The target was an RRM domain-containing protein from Pseudomonadota.

Target sequence, possibly one domain of the protein: MLNRLAKLNSEDEIKQLIHQTLSTFGGVESIHIFQPTSDNPQRIALATMSNMEQASQVSNSLGLRAFGHKSLIIPLLRPDI

Starting nanobody, numbered sequentially along the chain: QVKLEESGGGLVQAGRSLRLSCAASEHLSSMILIGWFRQAPGKERESVAVINVVDGSISYADSVKGRFTISRDNAKKTLYLQMNSLKPEDTAVYYCAALSLKGGLRESWGQGTQVTVSS

Folding the sequences together gives this model.
Amino acid sequence: MLNRLAKLNSEDEIKQLIHQTLSTFGGVESIHIFQPTSDNPQRIALATMSNMEQASQVSNSLGLRAFGHKSLIIPLLRPDI
Amino acid sequence: QVKLEESGGGLVQAGRSLRLSCAASEHLSSMILIGWFRQAPGKERESVAVINVVDGSISYADSVKGRFTISRDNAKKTLYLQMNSLKPEDTAVYYCAALSLKGGLRESWGQGTQVTVSS
Repeated sequence: MLNRLAKLNSEDEIKQLIHQTLSTFGGVESIHIFQPTSDNPQRIALATMSNMEQASQVSNSLGLRAFGHKSLIIPLLRPDI
Repeated sequence: QVKLEESGGGLVQAGRSLRLSCAASEHLSSMILIGWFRQAPGKERESVAVINVVDGSISYADSVKGRFTISRDNAKKTLYLQMNSLKPEDTAVYYCAALSLKGGLRESWGQGTQVTVSS
């Protein structure tokens, strides 16, 4: 997922890919994208799953950081060019 | 870095209530996630209740739903956990924790407050 996300610029495309990938593990309640700021130069997505077991399965399978029951932190990097 | 300080723990009989407080050094609106976690002796730390500051949504562990209520007072920079109908299995050290994007992706933890529920 992260490698494919790095190729996307559009927020709609990014949310769509995240939703498609996470939906294989369970329901996705929301996805919010935080833009870079001077205080935080890294763009991230915050994804909320429908339940705790699904978020834990995603965290373990995709190596994503979790916070609390249902929240996943997804780095939106462009490692390229 | 956000500083978090818990208070309100203690010894309480089963069926009774406690209210935990968490004082933050920053406005709660500057965070993206904030919540309560707990760790019982010999167990892994588990999440109890979390507020998504971005959309205001709240999640609870299944074991506390209907008994615990998370809330906040933004003017006082304080997070609360109202714990009703306490059970012996609620015995743990309770931690306040927050995730902030300020200065990079930063996770902050309080020192913990002991809650002991006797039968």

All structures and effects on binding here were computed, so they are plausible guesses rather than measurements.

## Step 1: S59R

Predicted binding for the S59R variant was weaker than for the starting design, which remained the baseline. The nanobody's Ser59, in CDR2, had made a hydrogen bond to target His69. With arginine there, the complex could not be modelled reliably. A long, positive side chain may have been unwelcome so close to the target's His69 and Lys70.

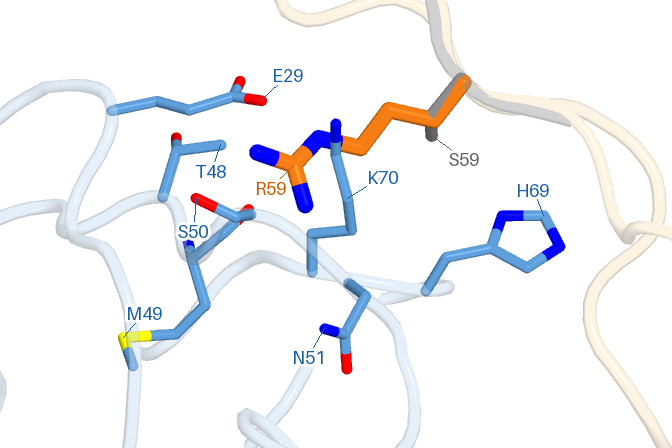
S59R laid onto the baseline pose near target His69 and Lys70, with the old side chain in gray, the new one in orange and target residues in blue. Here and below, any dashes link polar atoms that lie close in one sampled model; the description keeps to bonds found in a majority of the models.

## Step 2: L33V

With L33V installed, the nanobody was predicted to be a poorer binder. Leu33 of CDR1 had rested against the target's Leu46, Phe67 and Ser71, whereas the valine variant found no convincing placement. Valine is also hydrophobic, but it is shorter and branches close to the backbone, so it probably could not reach across this patch.

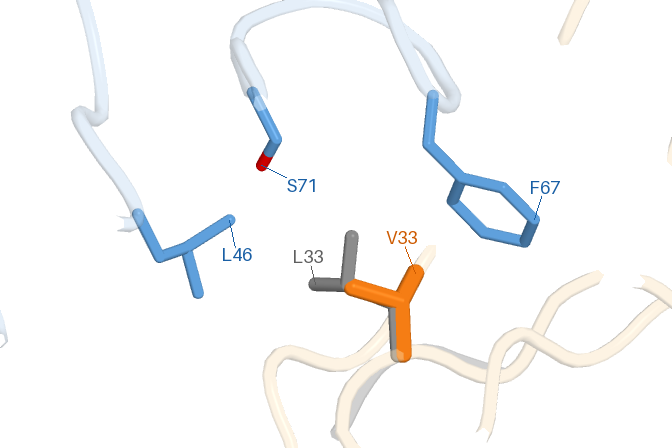
L33V overlaid on the baseline pose, with target Leu46, Phe67 and Ser71.

## Step 3: V54L

V54L undermined the modelled interaction. Val54 of CDR2 had lain against the rings of target His32 and Phe34, and with leucine the binding arrangement became uncertain. The extra carbon and different branching may have spoiled a close fit.

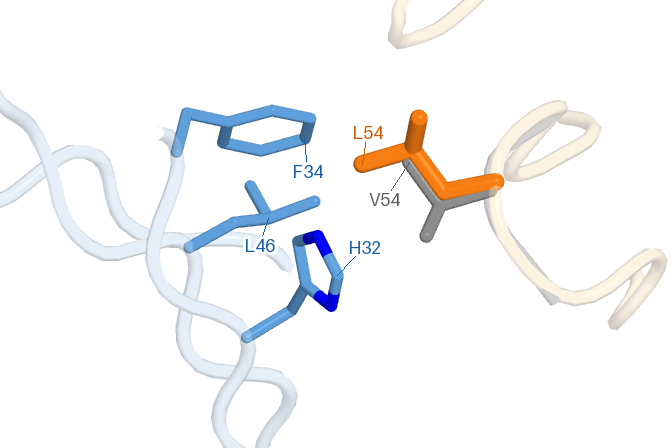
V54L on the baseline pose, beside target His32, Phe34 and Leu46.

## Step 4: G103M

G103M basically left predicted binding as it was, and it was not kept. Gly103 of CDR3 had formed a backbone-to-backbone hydrogen bond with target Asp39. Methionine preserved that bond, which needs no particular side chain, and added no contact of its own. Elsewhere, the backbone of the nanobody's Ala61 lost its hydrogen bond to target His69, at no evident net cost.

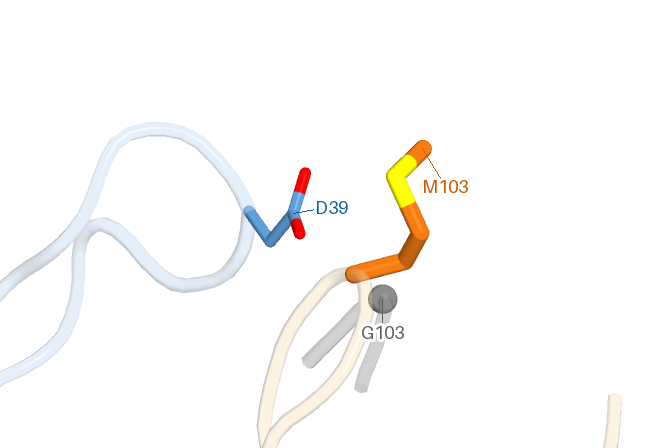
G103M next to target Asp39.

## Step 5: S59K

The computed effect of S59K, judged against the baseline, was a reduction in binding. The change removed the CDR2 hydroxyl that had bonded to target His69, and no trustworthy pose emerged. Lysine thus echoed arginine, although length, charge and loss of the serine could not be separated as causes.

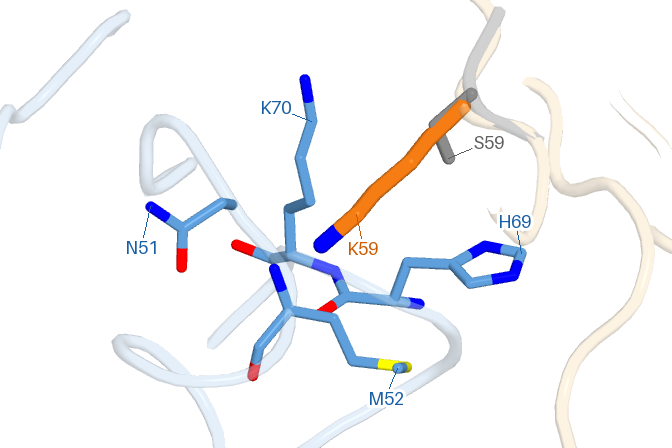
S59K on the baseline pose, among target Asn51, Met52, His69 and Lys70.

## Step 6: G104N

The G104N variant's predicted grip was about as tight as before, so the baseline stood. Gly104 of CDR3 had only grazed target Asp39 and Asn40, and asparagine found no lasting partner despite its polar amide. The nanobody also lost the backbone bond from Ala61 to target His69 and the contact of Leu105 with target Ile73, suggesting that neither was decisive in this pose.

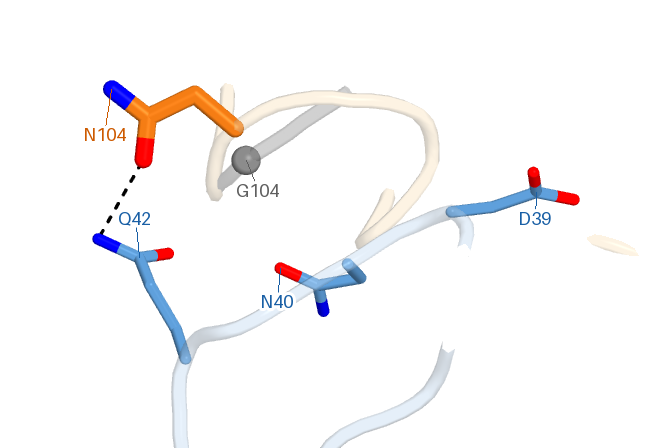
G104N near target Asp39, Asn40 and Gln42.

## Step 7: V54Q

Binding strength for V54Q came out below the baseline in the prediction. Where the nanobody's valine had offered a compact, nonpolar surface to target His32 and Phe34, glutamine brought a flexible, polar one, and the variant had no well-defined pose. Like leucine, it may simply have been too long.

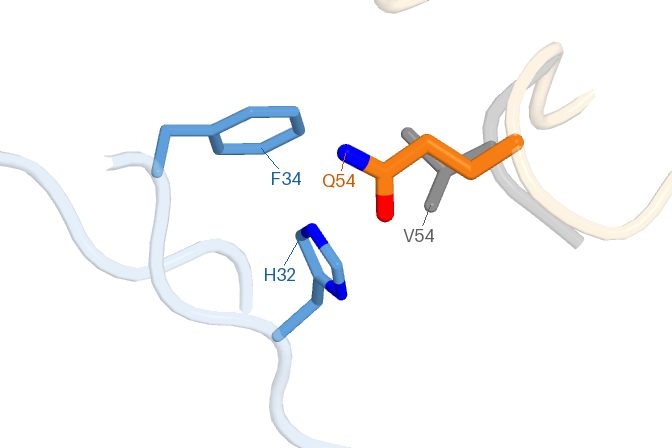
V54Q superimposed on the baseline pose, with target His32 and Phe34.

## Step 8: L99N

With L99N in place, the nanobody was expected to be a roughly equivalent binder, and the change was not carried forward. Asparagine at this CDR3 position touched target Phe67 and Ile73, just as leucine had. The nanobody's Ile32 also reached target Leu46, and its Val50 reached target Gly68. Apparently position 99 did not need a fully hydrophobic side chain, despite its greasy neighbours.

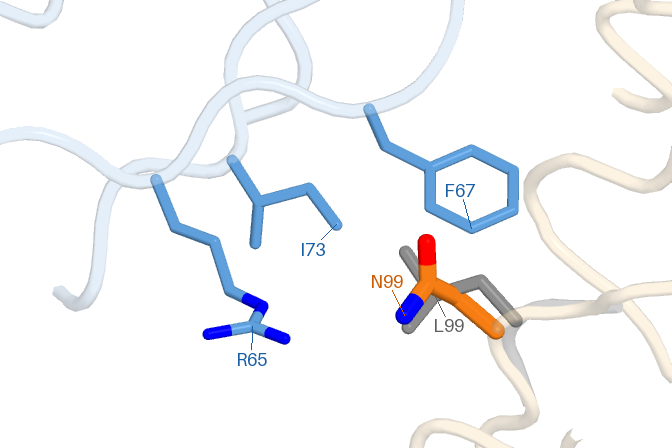
L99N with target Arg65, Phe67 and Ile73.

## Step 9: L99Q

L99Q reinforced the predicted interaction, and this variant became the baseline. Gln99 kept leucine's contacts with target Phe67 and Ile73. Elsewhere, the nanobody's Leu33 gained contact with target Ile73, and its Asn52 formed a hydrogen bond to target Thr48. In exchange, its Ser47 side chain and Ala61 backbone lost their hydrogen bonds to target His69, and its Glu107 lost a salt bridge to target Arg65.

Glutamine has one more methylene than asparagine, which may have let it preserve packing while carrying its amide farther out. With gains and losses so scattered, though, the contacts did not single out a cause.

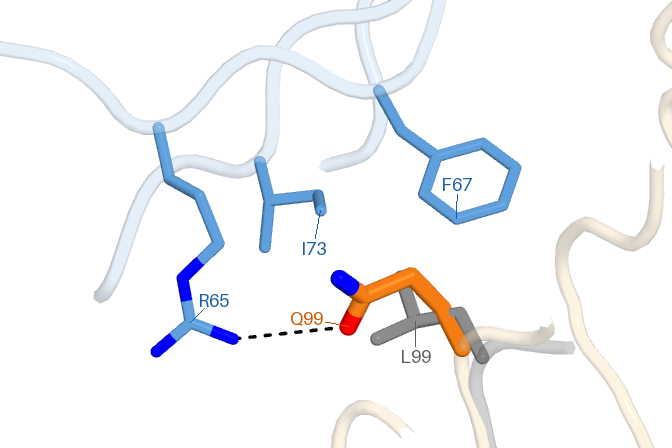
L99Q with target Arg65, Phe67 and Ile73.

## Step 10: V54T

What V54T did was reduce predicted binding relative to the new baseline. Threonine has nearly the shape of valine and still lay against target His32 and Phe34, but the bond from the nanobody's Asn52 to target Thr48 disappeared. Trading a methyl for a hydroxyl probably made a poorer surface for those rings. Taken with leucine and glutamine, this suggested that position 54 needed to be both compact and nonpolar.

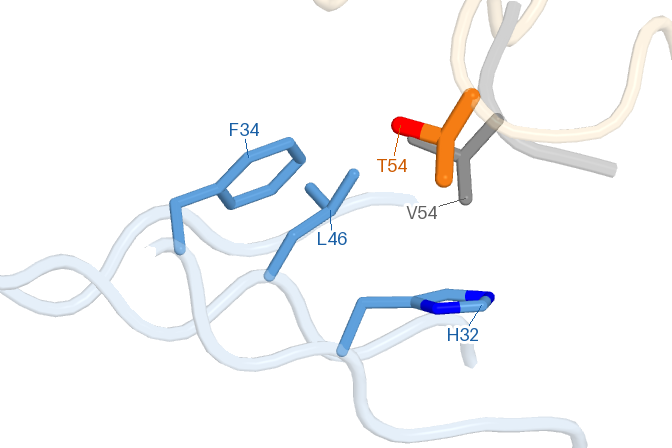
V54T beside target His32, Phe34 and Leu46.

## Step 11: A97Y

The effect of A97Y on computed binding was a large reduction. Ala97, at the base of CDR3, had sat directly against target Phe67, and the tyrosine variant could not be placed with any certainty. Aromatic rings can stack well when there is room, but here alanine's small size probably provided the space that the target's ring occupied.

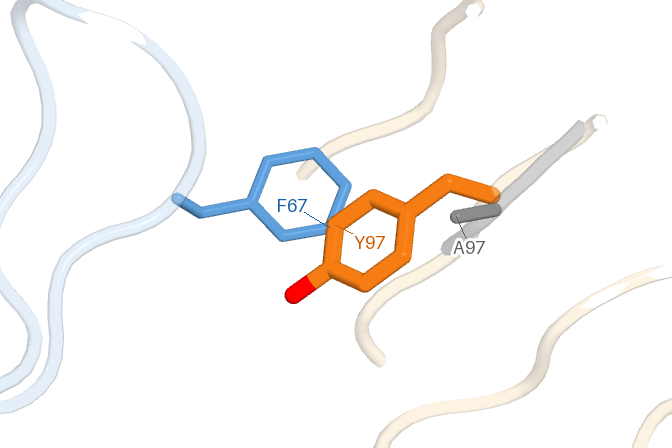
A97Y on the baseline pose, next to target Phe67.

## Step 12: N52M

The N52M variant's modelled grip was far looser than before. Asn52 of CDR2 had been hydrogen-bonded to target Thr48, and with methionine no dependable complex formed in the prediction. A longer, nonpolar side chain seemed ill suited to a spot where a short, polar one had found a partner.

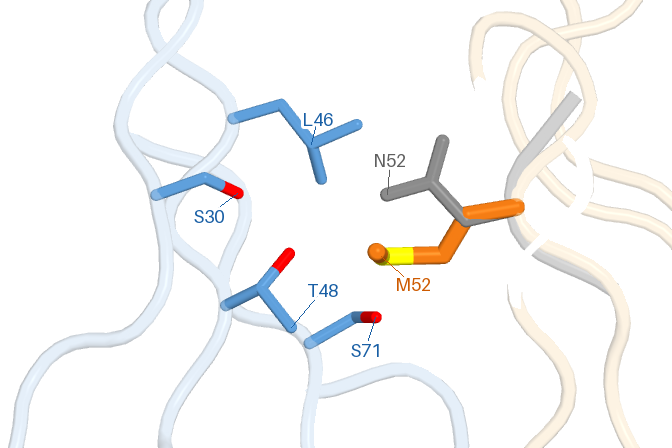
N52M overlaid on the baseline pose, with target Ser30, Leu46, Thr48 and Ser71.

## Step 13: S59W

Predicted binding for S59W fell below the baseline. By now the nanobody's Ser59 lay against target Met52 and Lys70, and tryptophan instead met Met52 and His69. The nanobody's Ser47 exchanged its packing against target His69 for a hydrogen bond to the backbone of target Gly68, while its Val50 picked up contact with that histidine.

Meanwhile, Leu33 of CDR1 lost touch with target Leu46 and Ile73. Accommodating the indole may therefore have cost packing at the centre. All the larger replacements for Ser59 had fared worse, charged or not, which pointed to size as the shared problem.

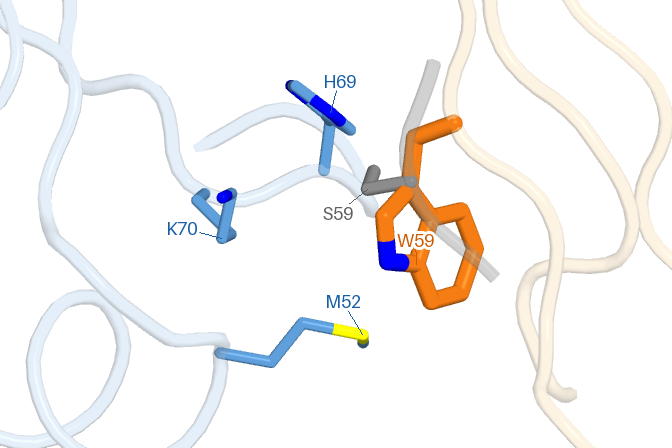
S59W among target Met52, His69 and Lys70.

## Step 14: L33A

With L33A installed, the nanobody was predicted to be a far inferior binder. Its Leu33 had spanned target Leu46, Phe67, Ser71 and Ile73, and the alanine variant had no settled pose. A lone methyl group would be expected to leave much of that largely hydrophobic surface uncovered.

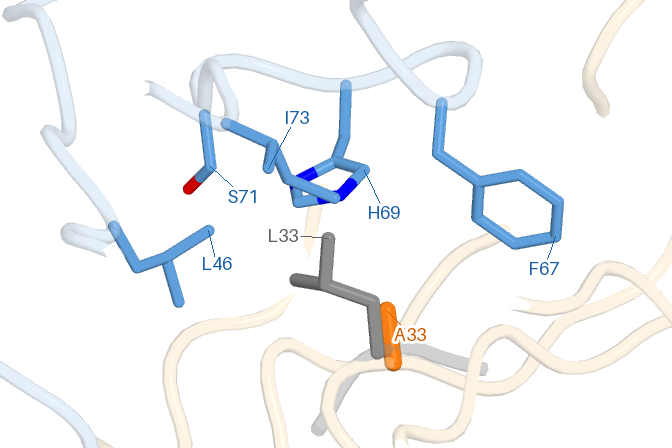
L33A with target Leu46, Phe67, Ser71 and Ile73.

## Step 15: E107W

E107W severely undermined the computed interaction. In the baseline, Glu107 of CDR3 only brushed target Arg65 and Phe67, yet tryptophan left the binding mode unresolved. Such light contacts did not explain so large a loss. The ring may have crowded the interface, or the negative charge may have helped near the target's arginine even without a salt bridge.

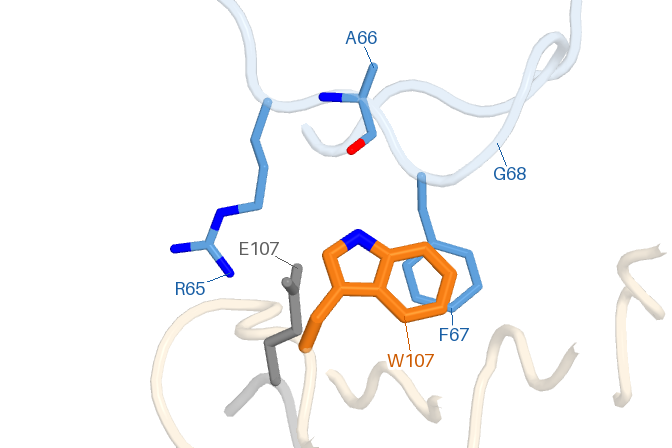
E107W on the baseline pose, along the target loop from Arg65 to Gly68.

## Step 16: E107Y

What E107Y did was cut predicted binding sharply. Again, glutamate's glancing contact with target Arg65 and Phe67 gave way to a complex that could not be modelled reliably. Tyrosine, like tryptophan, added bulk and removed a charge, so both explanations remained open. A lightly engaged position was evidently not a free place for an aromatic ring.

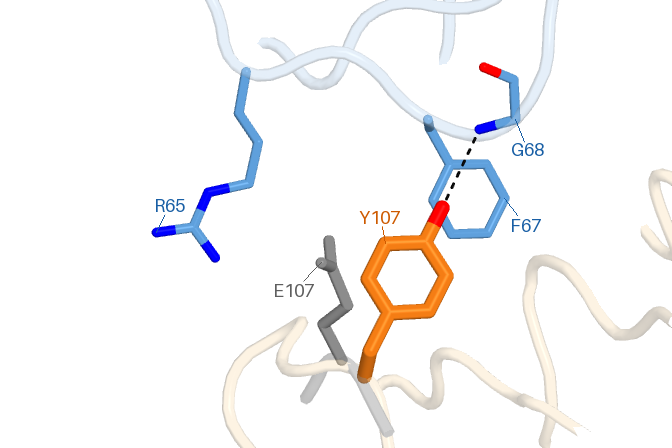
E107Y near target Arg65, Phe67 and Gly68.

## Step 17: L33Y

Judged against the baseline, L33Y brought a large drop in predicted binding. The nanobody's leucine had fitted against target Leu46, Phe67, Ser71 and Ile73, while tyrosine yielded no credible pose. Since smaller side chains had also done worse, the site seemed to select for leucine's size and shape.

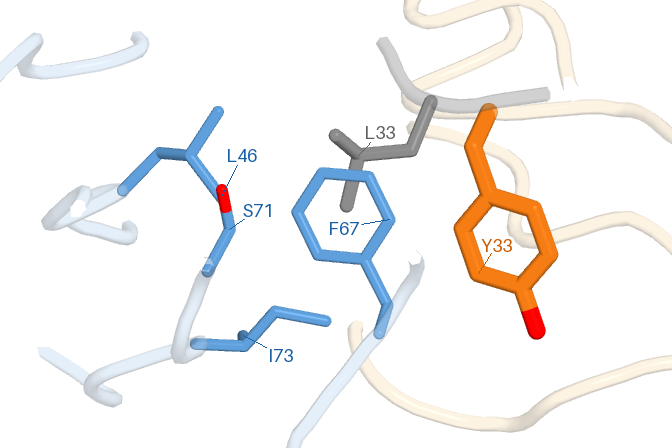
L33Y with target Leu46, Phe67, Ser71 and Ile73.

## Step 18: N52D

The N52D variant's predicted grip was far tighter than before, and the change joined L99Q in the baseline. Whereas Asn52 had bonded to target Thr48, Asp52 lay against target Lys70 and formed a salt bridge with it. Aspartate retains asparagine's size while adding a negative charge, a natural match for lysine.

The pose shifted as well. The nanobody's Ile32 gained target Leu72, its Leu33 traded target Ser71 and Ile73 for Lys70, and its framework Phe37 traded target Gly68 for Arg65. The gain probably reflected both the new charge pair and this repacking.

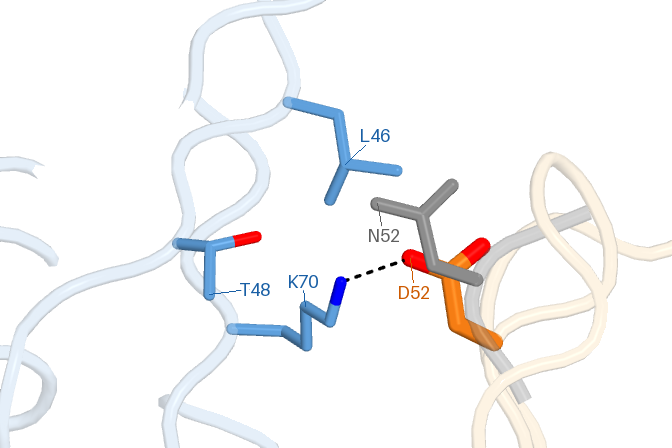
N52D with target Leu46, Thr48 and Lys70.

## Step 19: D55R

Predicted binding for D55R was far below the baseline, and the change was dropped. Asp55 of CDR2 had also formed a salt bridge with target Lys70. Arginine instead paired with target Glu29 and touched target Ser30, and the pose moved again.

The nanobody's Ile32, Leu33 and Phe37 lost their new contacts with target Leu72, Lys70 and Arg65, respectively, while older contacts with target Ser71, Gly68 and Ile73 returned. Reversing the charge seemed to undo the arrangement around the lysine, and a salt bridge elsewhere did not compensate.

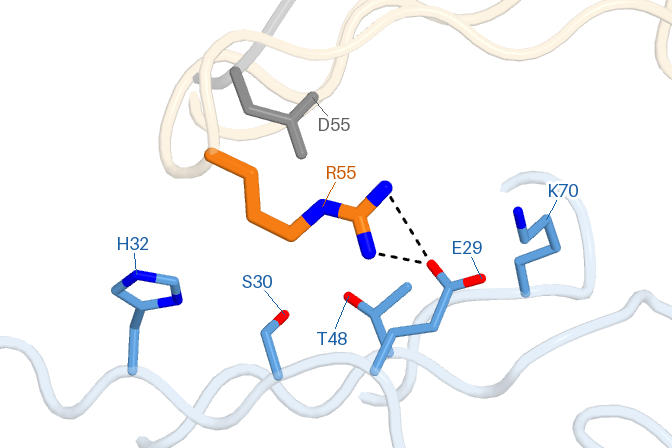
D55R with target Glu29, Ser30 and Lys70.

## The resulting design

The best design was N52D+L99Q, which had a confidently modelled interface and was predicted to bind far better than the start.

Its sequence: QVKLEESGGGLVQAGRSLRLSCAASEHLSSMILIGWFRQAPGKERESVAVIDVVDGSISYADSVKGRFTISRDNAKKTLYLQMNSLKPEDTAVYYCAAQSLKGGLRESWGQGTQVTVSS

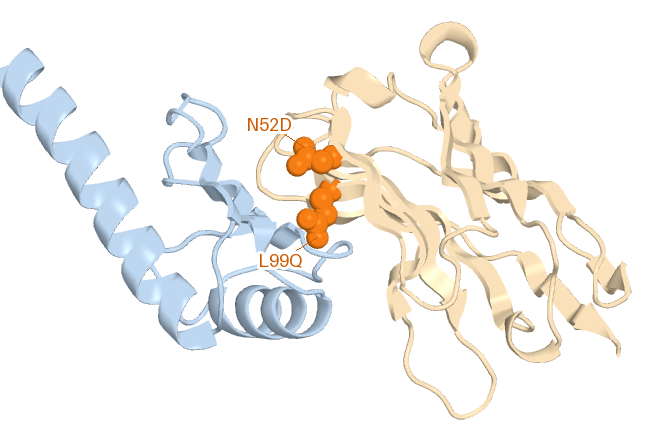
The whole final complex, with the target in pale blue, the nanobody in pale orange and the N52D+L99Q side chains as orange spheres.

## What this target wants

The predictions favored a closely fitted hydrophobic centre with negative charge beside it. Target Phe67 was surrounded by the nanobody's Leu33, Phe37, Val50, Ala97 and Gln99, while target Phe34 met its Ile32, Val54 and Leu101. Leu105 of CDR3 covered target Leu64, Leu72 and Ile74. Several of these positions were never varied, but those tested favored leucine at 33, a compact nonpolar valine at 54 and a small residue at 97.

Among polar contacts, the predictions favored short, acidic side chains at nanobody positions 52 and 55, both paired with target Lys70. Glutamine did best at 99, where it finally lay against target Phe67 and Leu72 and hydrogen-bonded to the backbone of target Arg65. The changes tried at nanobody positions 103 and 104 made little difference in the starting design.

The changes to avoid in the nanobody, by these predictions, were shrinking or enlarging Leu33, making Val54 longer or polar, adding bulk at 59, and placing aromatic rings at 97 or 107, methionine at 52 or a positive charge at 55. Most of those preferences were seen before N52D shifted the pose, so they are less certain for the final arrangement.